Q: The target is a protein-tyrosine-phosphatase from Lactobacillales, and the starting design is an 81-residue minibinder.

Target: MIVHPERNAHFREDPNHLLPFLDMGCLAQLTAPSYVGVFGKDIQKTAKTMVKHNLVQMAASDAHGVSKRTFYLKECYKQIGKDFGKEKVVQMKQVAKDLINGDEISYPVYEEVKKKKFGLF

Starting binder: SRRRELRRLLRGLAEARTDEEILEYARQLMQSEEFLRALARERDLPVFREANGRLFVVIPLDPDENPAEELRRMFLDAVAN

In silico complex, binder last:
């Protein structure tokens, strides 16, 4: 399981670099403070892109999914729900629950991020 | 034979020239529970087990390094004496 991929410079430059890791069977875990902007707008933007395209399958307050700062996790899921709908929140919470319980994990099909043509404008 | 296969995969990983090659060798090494437990033990990494017996090792990545290269270094170091 790859943790906080949104904080890695190579994944931030191109989130599609995460696809080969997912293709080989890795899970990716978002850290909740990234989504709510604690680490700045660039990391927040990457976190939102990764959630949108299912490049991350769950969120946690820290690398181990154990939280001393549970309000970031609650706020993260609240914002994900506003951005992408309650069903995505339910799916992400279910993946985290399945992992902790040792149950079979079923997660959404992830998809490629389409690059915008900013170089022209 | 099992140890011979792991040594073959680790040699391939060390000699890999592209991120794709690195990840393919890493994928095969990750199918060995023995290897994953050694990696987790050497690096003091959390481990989760799925109901079907699949093992997940928690891997934090350096913010500034290439993820495939970092994975290679971690995997090769896991079996270094």

How does the binder sit?

A: Its second strand pairs with the backbone of target Met1 and Val3, and the following loop runs along target Asn8 to Phe11. Its second helix covers target Pro20, Phe21 and Met24, while its first strand and adjoining turn meet the target between Leu99 and Ile105. All structures and binding effects here are computed predictions, not measurements.

Q: The first trial changes Leu61 to Gln and Pro67 to Trp. Leu61 rests on target Ile2 and Phe11, Pro67 on target Asn8, His10, Phe11 and Phe21. Would that be a gain or a loss?

A: A predicted loss, with no reliable bound arrangement. Polar glutamine may suit this hydrophobic patch poorly, or tryptophan may crowd it. The starting design remains the current lead.

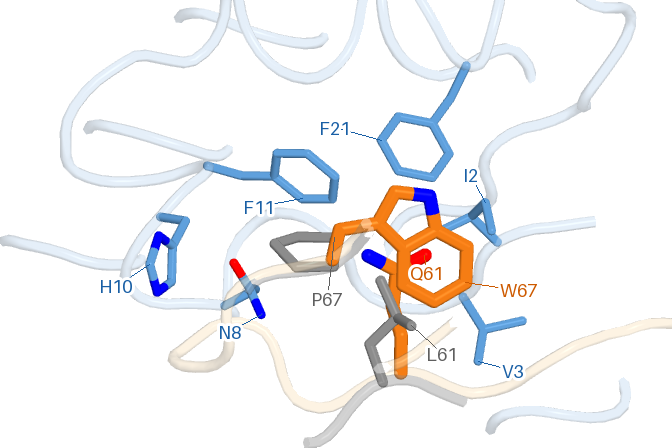
Pro67 to Trp and Leu61 to Gln are overlaid on the earlier pose near target Ile2, Phe11 and Phe21, with old side chains gray, new ones orange and target residues blue. Each close-up shows one of several predicted models, with close polar atoms joined by dashes; the text follows the consensus of the predictions, so the two can differ.

Q: I'm tempted to drop Ala26 to Gln, Glu50 to Ala and Ile59 to Leu. Ala26 grazes target Met24, Glu50 lies against target Glu104 and Ile105, hydrogen-bonding to the latter's backbone, and Ile59 pairs with target Met1 and Val3. Would I miss a better binder?

A: No, predicted binding is about the same. Gln26 reaches target Met24 and binder Leu71 meets target Phe21, perhaps offsetting the loss of Glu50's contacts and the bond to target Val3.

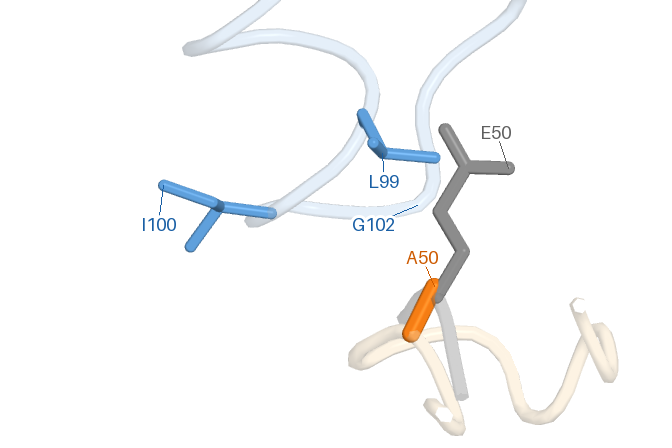
Glu50 to Ala appears in the new pose beside target Leu99, Ile100 and Gly102.

Q: Ala51 shares a backbone hydrogen bond with target Gly102 and touches target Asp103. Is binding lost with Ala51 to Ser?

A: No, it's predicted to be preserved. Serine keeps both contacts and adds a hydrogen bond to the backbone of target Glu104, without evident benefit.

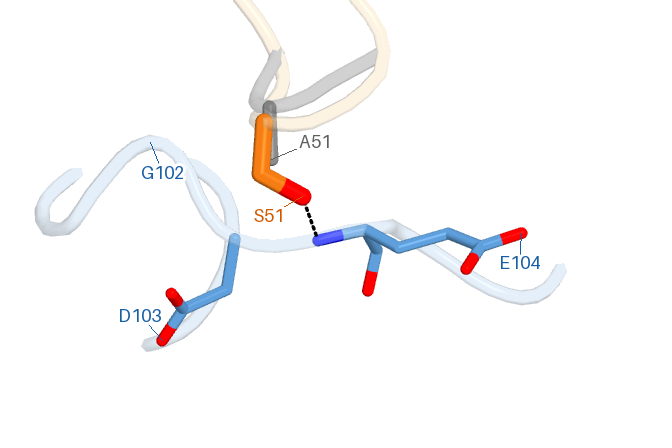
Ala51 to Ser is shown with target Gly102, Asp103 and Glu104.

Q: Val58, in the second strand, presses against target Met1. What would you anticipate from Val58 to Ile?

A: A decline in predicted binding, with no convincing placement on the target. Isoleucine is only one carbon larger, which suggests space is tight here.

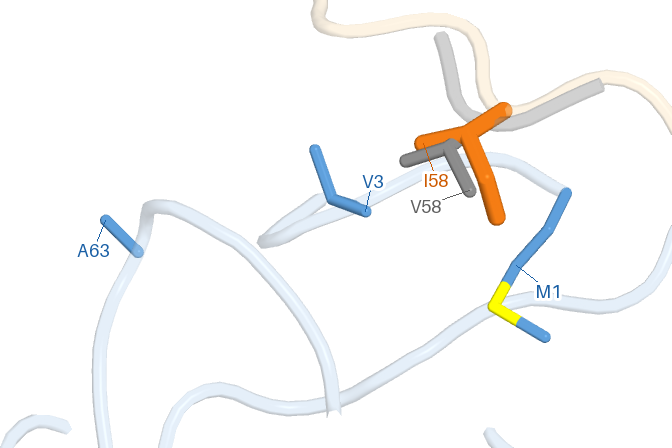
Val58 to Ile is shown with target Met1, Val3 and Ala63.

Q: Loop residue Asn66 touches target His10 and hydrogen-bonds to it through its own backbone. Is Asn66 to His a gain or a loss?

A: Neither, in the predictions. Histidine keeps the contact without the hydrogen bond, so that bond seems dispensable.

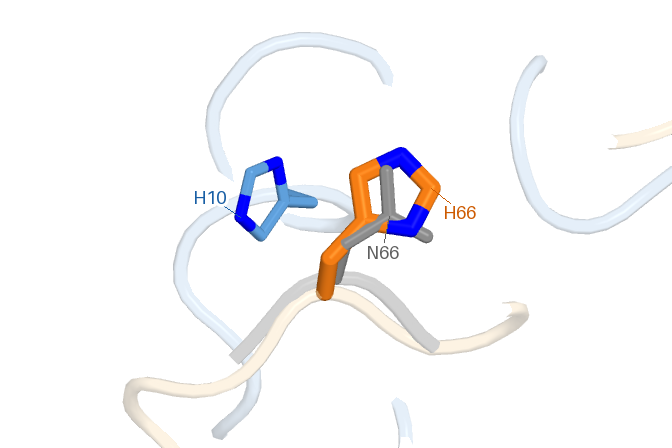
Asn66 to His appears beside target His10.

Q: Ala26 brushes target Met24, and Val57 pairs with the backbone of target Met1. Would skipping Ala26 to His with Val57 to Ile mean missing a better binder?

A: No, skip it; computed binding declines. The complex is too uncertain for its contacts to implicate either mutation.

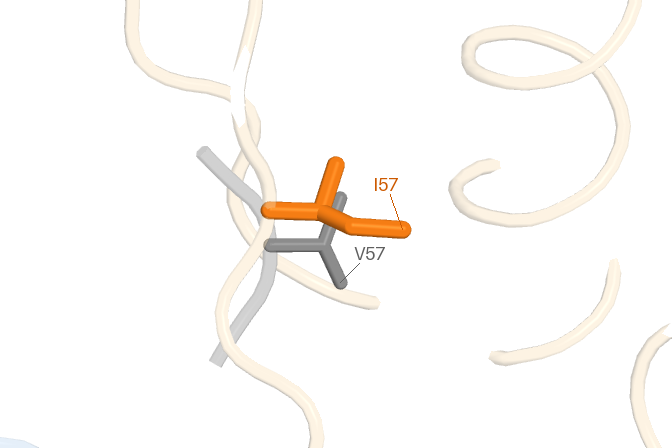
Val57 to Ile is shown with no target residue near enough to draw.

Q: Met30, in the second helix, leans on target Met24. Is binding lost with Met30 to Tyr?

A: Yes, it's expected to decline, and no dependable pose emerges. A rigid ring may not fit where flexible methionine does.

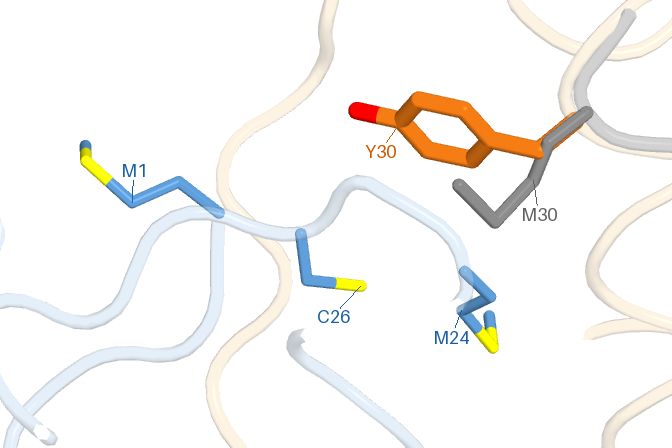
Met30 to Tyr is overlaid on the earlier pose near target Met1, Met24 and Cys26.

Q: Arg27 and Met30 both contact target Met24, and Phe48 contacts target Leu99. What would you expect from Arg27 to Ile, Met30 to Ala and Phe48 to Thr?

A: Weaker predicted binding, with the binder's position unresolved. Shrinking Met30 and Phe48 probably removes useful hydrophobic surface, though the three effects can't be separated.

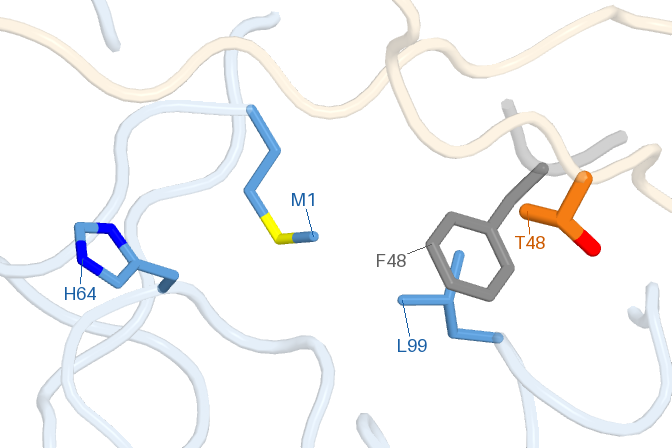
Phe48 to Thr is shown with target Met1, His64 and Leu99.

Q: In the first strand, Arg49 skims target Gly102, and Glu50 holds target Glu104 and Ile105. Would Arg49 to Met with Glu50 to Phe be a gain or a loss?

A: Neither one, as modelled. Both new residues only brush target Gly102, and binder Ala51 loses its contact with target Asp103. Glutamate's contacts again look replaceable.

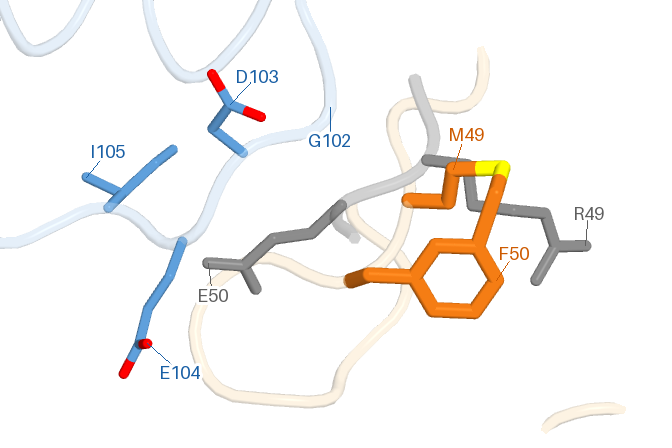
Glu50 to Phe and Arg49 to Met appear beside target Gly102 through Ile105.

Q: I might drop Ala26 to Phe, Glu50 to Leu and Ala68 to Lys. The alanines lightly touch target Met24 and Phe21 respectively, and Glu50 meets target Glu104 and Ile105. Would I miss an improvement?

A: No, computed binding is about level. Phe26 covers target Phe21 and Met24, and Leu50 shifts to target Gly102. Binder Met30 gains target Cys26, while target Phe21 trades binder Leu23 for Leu71. These rearrangements may cancel out, and the starting design is still the current lead.

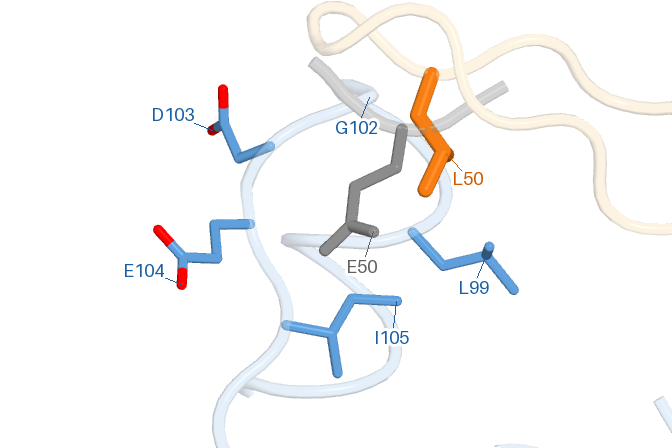
Glu50 to Leu is shown with target Leu99 and Gly102 through Ile105.

Q: Is binding lost with Val58 to Ala, given that valine sits against target Met1?

A: No, the prediction is a large gain, and this becomes the current lead. Alanine only grazes target Met1 and Val3, but binder Phe48 now reaches that methionine. Since isoleucine fares worse, a small side chain probably lets the surfaces settle together.

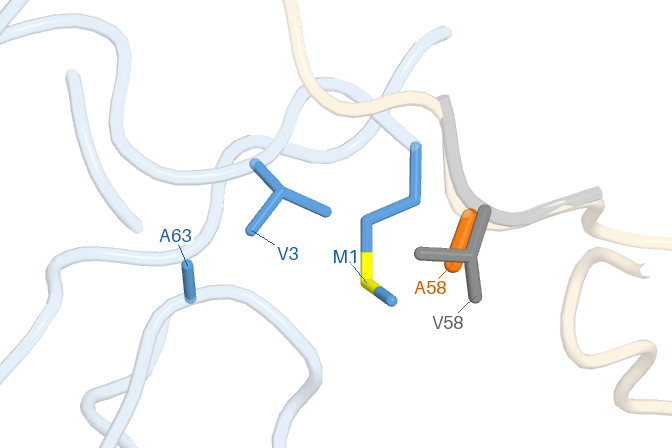
Val58 to Ala is shown with target Met1, Val3 and Ala63.

Q: Leu23 covers target Pro20, Phe21 and Met24, Val57 pairs with target Met1, and Pro67 nestles among target Asn8, His10, Phe11 and Phe21. What do you anticipate from Leu23 to Val, Val57 to Leu and Pro67 to Asn?

A: A steep predicted decline, without a trustworthy pose. Shorter valine and polar asparagine may both loosen the packing around target Phe21, though the strand mutation could also contribute.

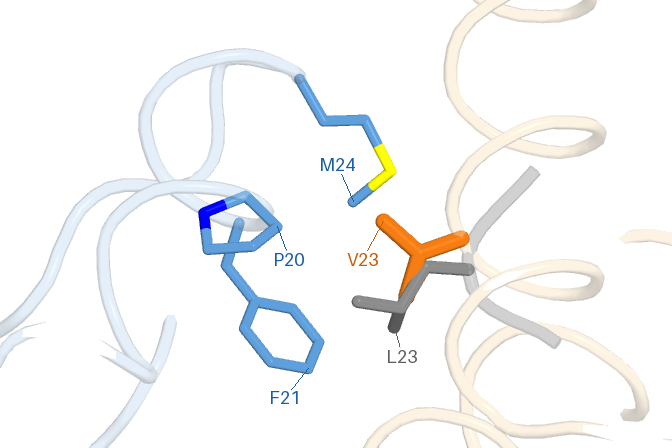
Leu23 to Val appears beside target Pro20, Phe21 and Met24.

Q: Pro46 has no consistent target contact, Phe56 lies on target Leu27, Leu99 and Ile105, and Leu61 on target Ile2 and Phe11. Are Pro46 to Val, Phe56 to Arg and Leu61 to Met together a gain or a loss?

A: A large computed loss, leaving no clear binding mode. Arginine's charge in a hydrophobic patch is a plausible cause, but it isn't tested alone.

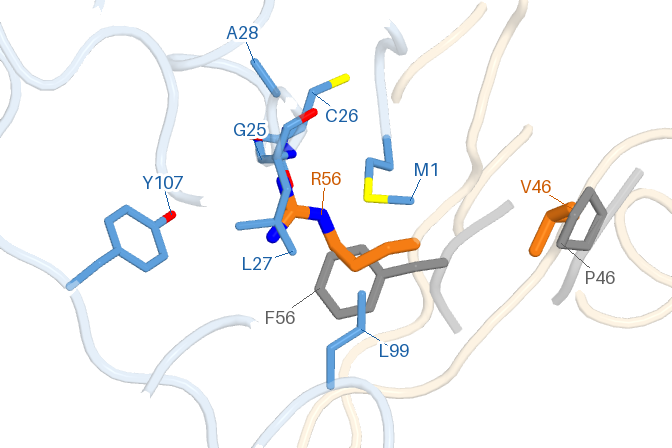
Phe56 to Arg and Pro46 to Val are overlaid on the earlier pose, with target Met1, Leu27 and Leu99.

Q: Glu50 lies by target Ile105, and Ile59 pairs with target Met1 and Val3. If I leave out Glu50 to Met with Ile59 to Asp, do I miss a better binder?

A: No, predicted binding falls sharply. Met50 touches target Ile105 and binder Pro63 gains a bond to target Asn8, but the backbone bonds to target Val3 and Gly102 disappear. Binder Leu23 also loses target Met24, and binder Phe48 loses target Met1. Aspartate, charged and poorly suited to strands, may unsettle the pairing.

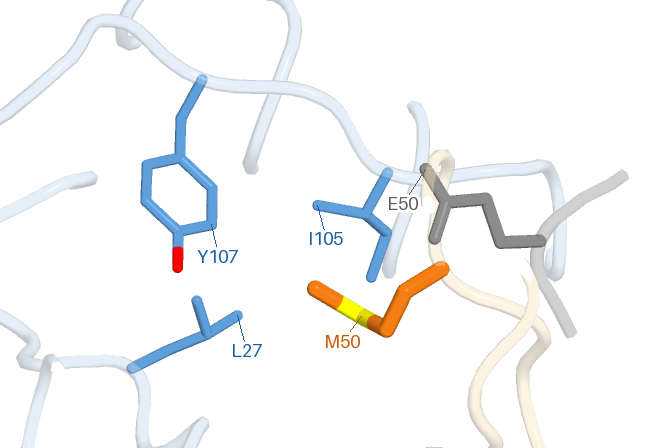
Glu50 to Met appears in the new pose near target Leu27, Ile105 and Tyr107.

Q: In the current lead, Phe48 spans target Met1 and Leu99. Is binding lost with Phe48 to Ala?

A: Yes, modelled binding drops heavily. Alanine retains target Leu99 but loses Met1, suggesting that the ring matters as a bridge between them.

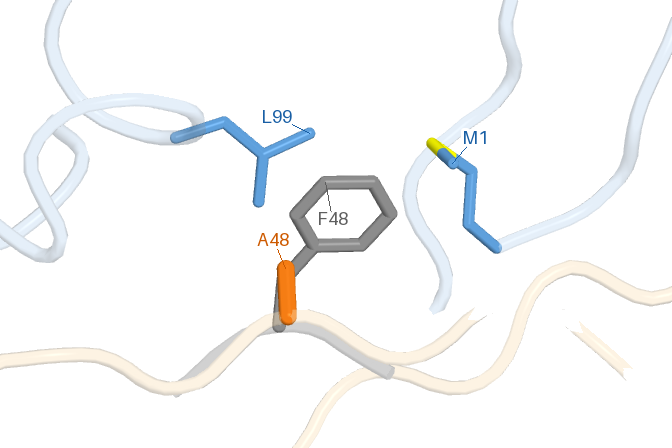
Phe48 to Ala is shown with target Met1 and Leu99.

Q: Glu50 contacts target Glu104 and Ile105, Val57 pairs with target Met1, and Ala58 skims target Met1 and Val3. What would you expect from Glu50 to Asp, Val57 to Ala and Ala58 to Met?

A: Much weaker predicted binding, with no settled placement. Renewed crowding at position 58 would fit the earlier trials, although the other mutations may share the blame.

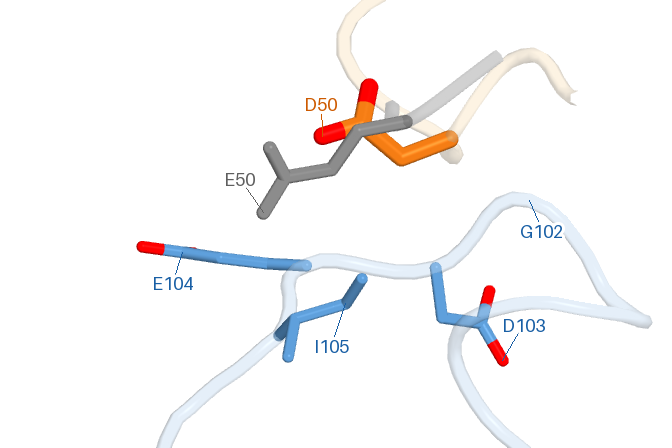
Glu50 to Asp is overlaid on the earlier pose beside target Gly102 through Ile105.

Q: Glu33, in the third helix, makes no lasting target contact, while Ala51 meets target Gly102 and Asp103. Would Glu33 to Pro with Ala51 to Ser be a gain or a loss?

A: A predicted gain, and both join the current lead. Ser51 keeps the backbone bond to target Gly102 but loses Asp103, and Pro33 stays off the interface, so the contacts don't explain it. Serine alone is neutral in the starting design, so proline might help by shaping the binder, but that remains untested.

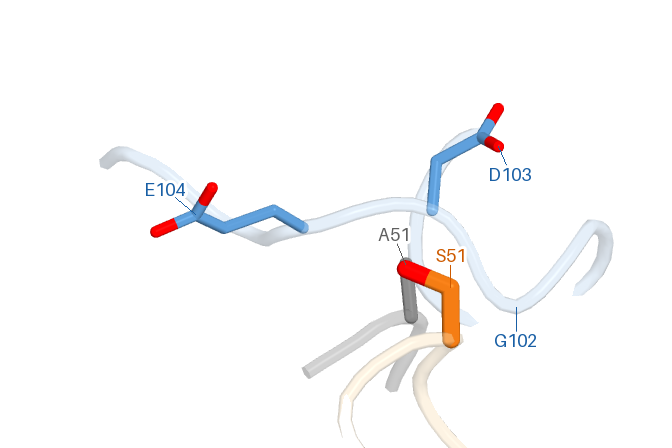
Ala51 to Ser appears beside target Gly102, Asp103 and Glu104.

Q: Glu50 now just hydrogen-bonds to the backbone of target Ile105. I'm tempted to drop Glu50 to Gln. Would I miss a better binder?

A: Yes, keep it; it's predicted to bind better and becomes the current lead. Gln50 bonds instead to the backbone of target Leu99 and rests on target Gly102, to which binder Ser51 adds a hydrogen bond. Unlike glutamate, glutamine can donate a hydrogen bond to a backbone carbonyl, which may explain the preference.

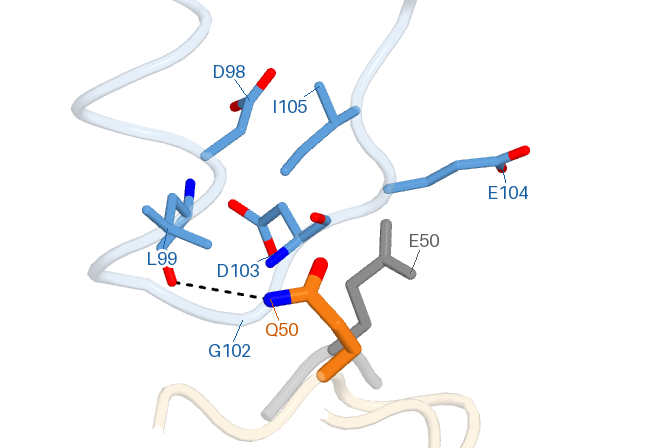
Glu50 to Gln is shown with target Leu99, Gly102 and Ile105.

Q: Glu15 and Ala26 have no stable target contact in the current lead, and Asn66's backbone bonds to target His10. Is binding lost with Glu15 to Ala, Ala26 to Met and Asn66 to Pro?

A: No, predicted binding improves, and all three are carried forward. Met26 lies against target Met24, Pro66 rests on target His10 without the hydrogen bond, and binder Leu71 reaches target Phe21. Ala15 stays off the interface. Added packing and a stiffer loop could both help, but no single mutation can be credited.

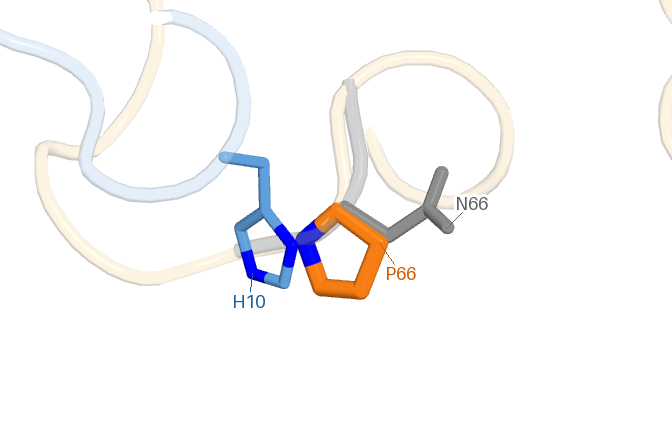
Asn66 to Pro appears beside target His10.

Q: Which design comes out best overall?

A: The one from that trial: SRRRELRRLLRGLAAARTDEEILEYMRQLMQSPEFLRALARERDLPVFRQSNGRLFVAIPLDPDEPPAEELRRMFLDAVAN

It carries Glu15 to Ala, Ala26 to Met, Glu33 to Pro, Glu50 to Gln, Ala51 to Ser, Val58 to Ala and Asn66 to Pro. It is predicted to bind far better than the starting design, with a confidently modelled interface.

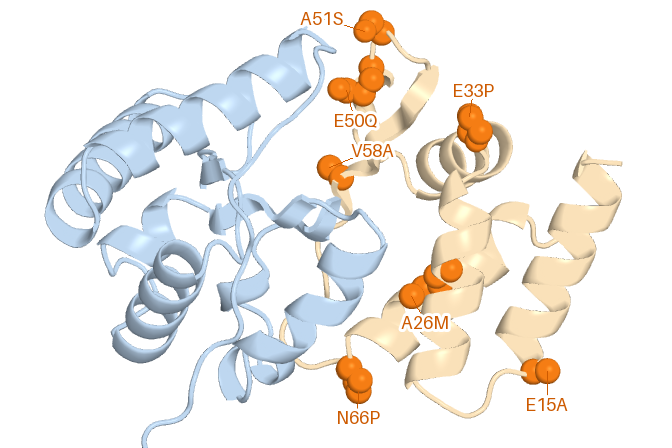
The final complex shows the target in pale blue, the binder in pale orange and the mutated side chains as orange spheres.

Q: So what does this target want from a binder?

A: The predictions favor backbone pairing from binder Val57 and Ile59 to target Met1 and Val3, with a small residue at 58 and a large hydrophobic one, Phe48, bridging target Met1 and Leu99. At binder position 50 they favor glutamine, a neutral hydrogen-bond donor, beside a turn that bonds to target Gly102.

The favored design also keeps nonpolar side chains on the target's hydrophobic patches: Phe56 on target Leu27, Leu99 and Ile105, Leu61 and Pro67 around target Phe11, and Leu23, Met26 and Met30 along target Pro20 to Cys26. Most of that evidence comes from combined mutations, as does the caution against charge at binder positions 56 and 59. The clearest things to avoid are extra bulk at 58, tyrosine at 30 and removing the ring at 48.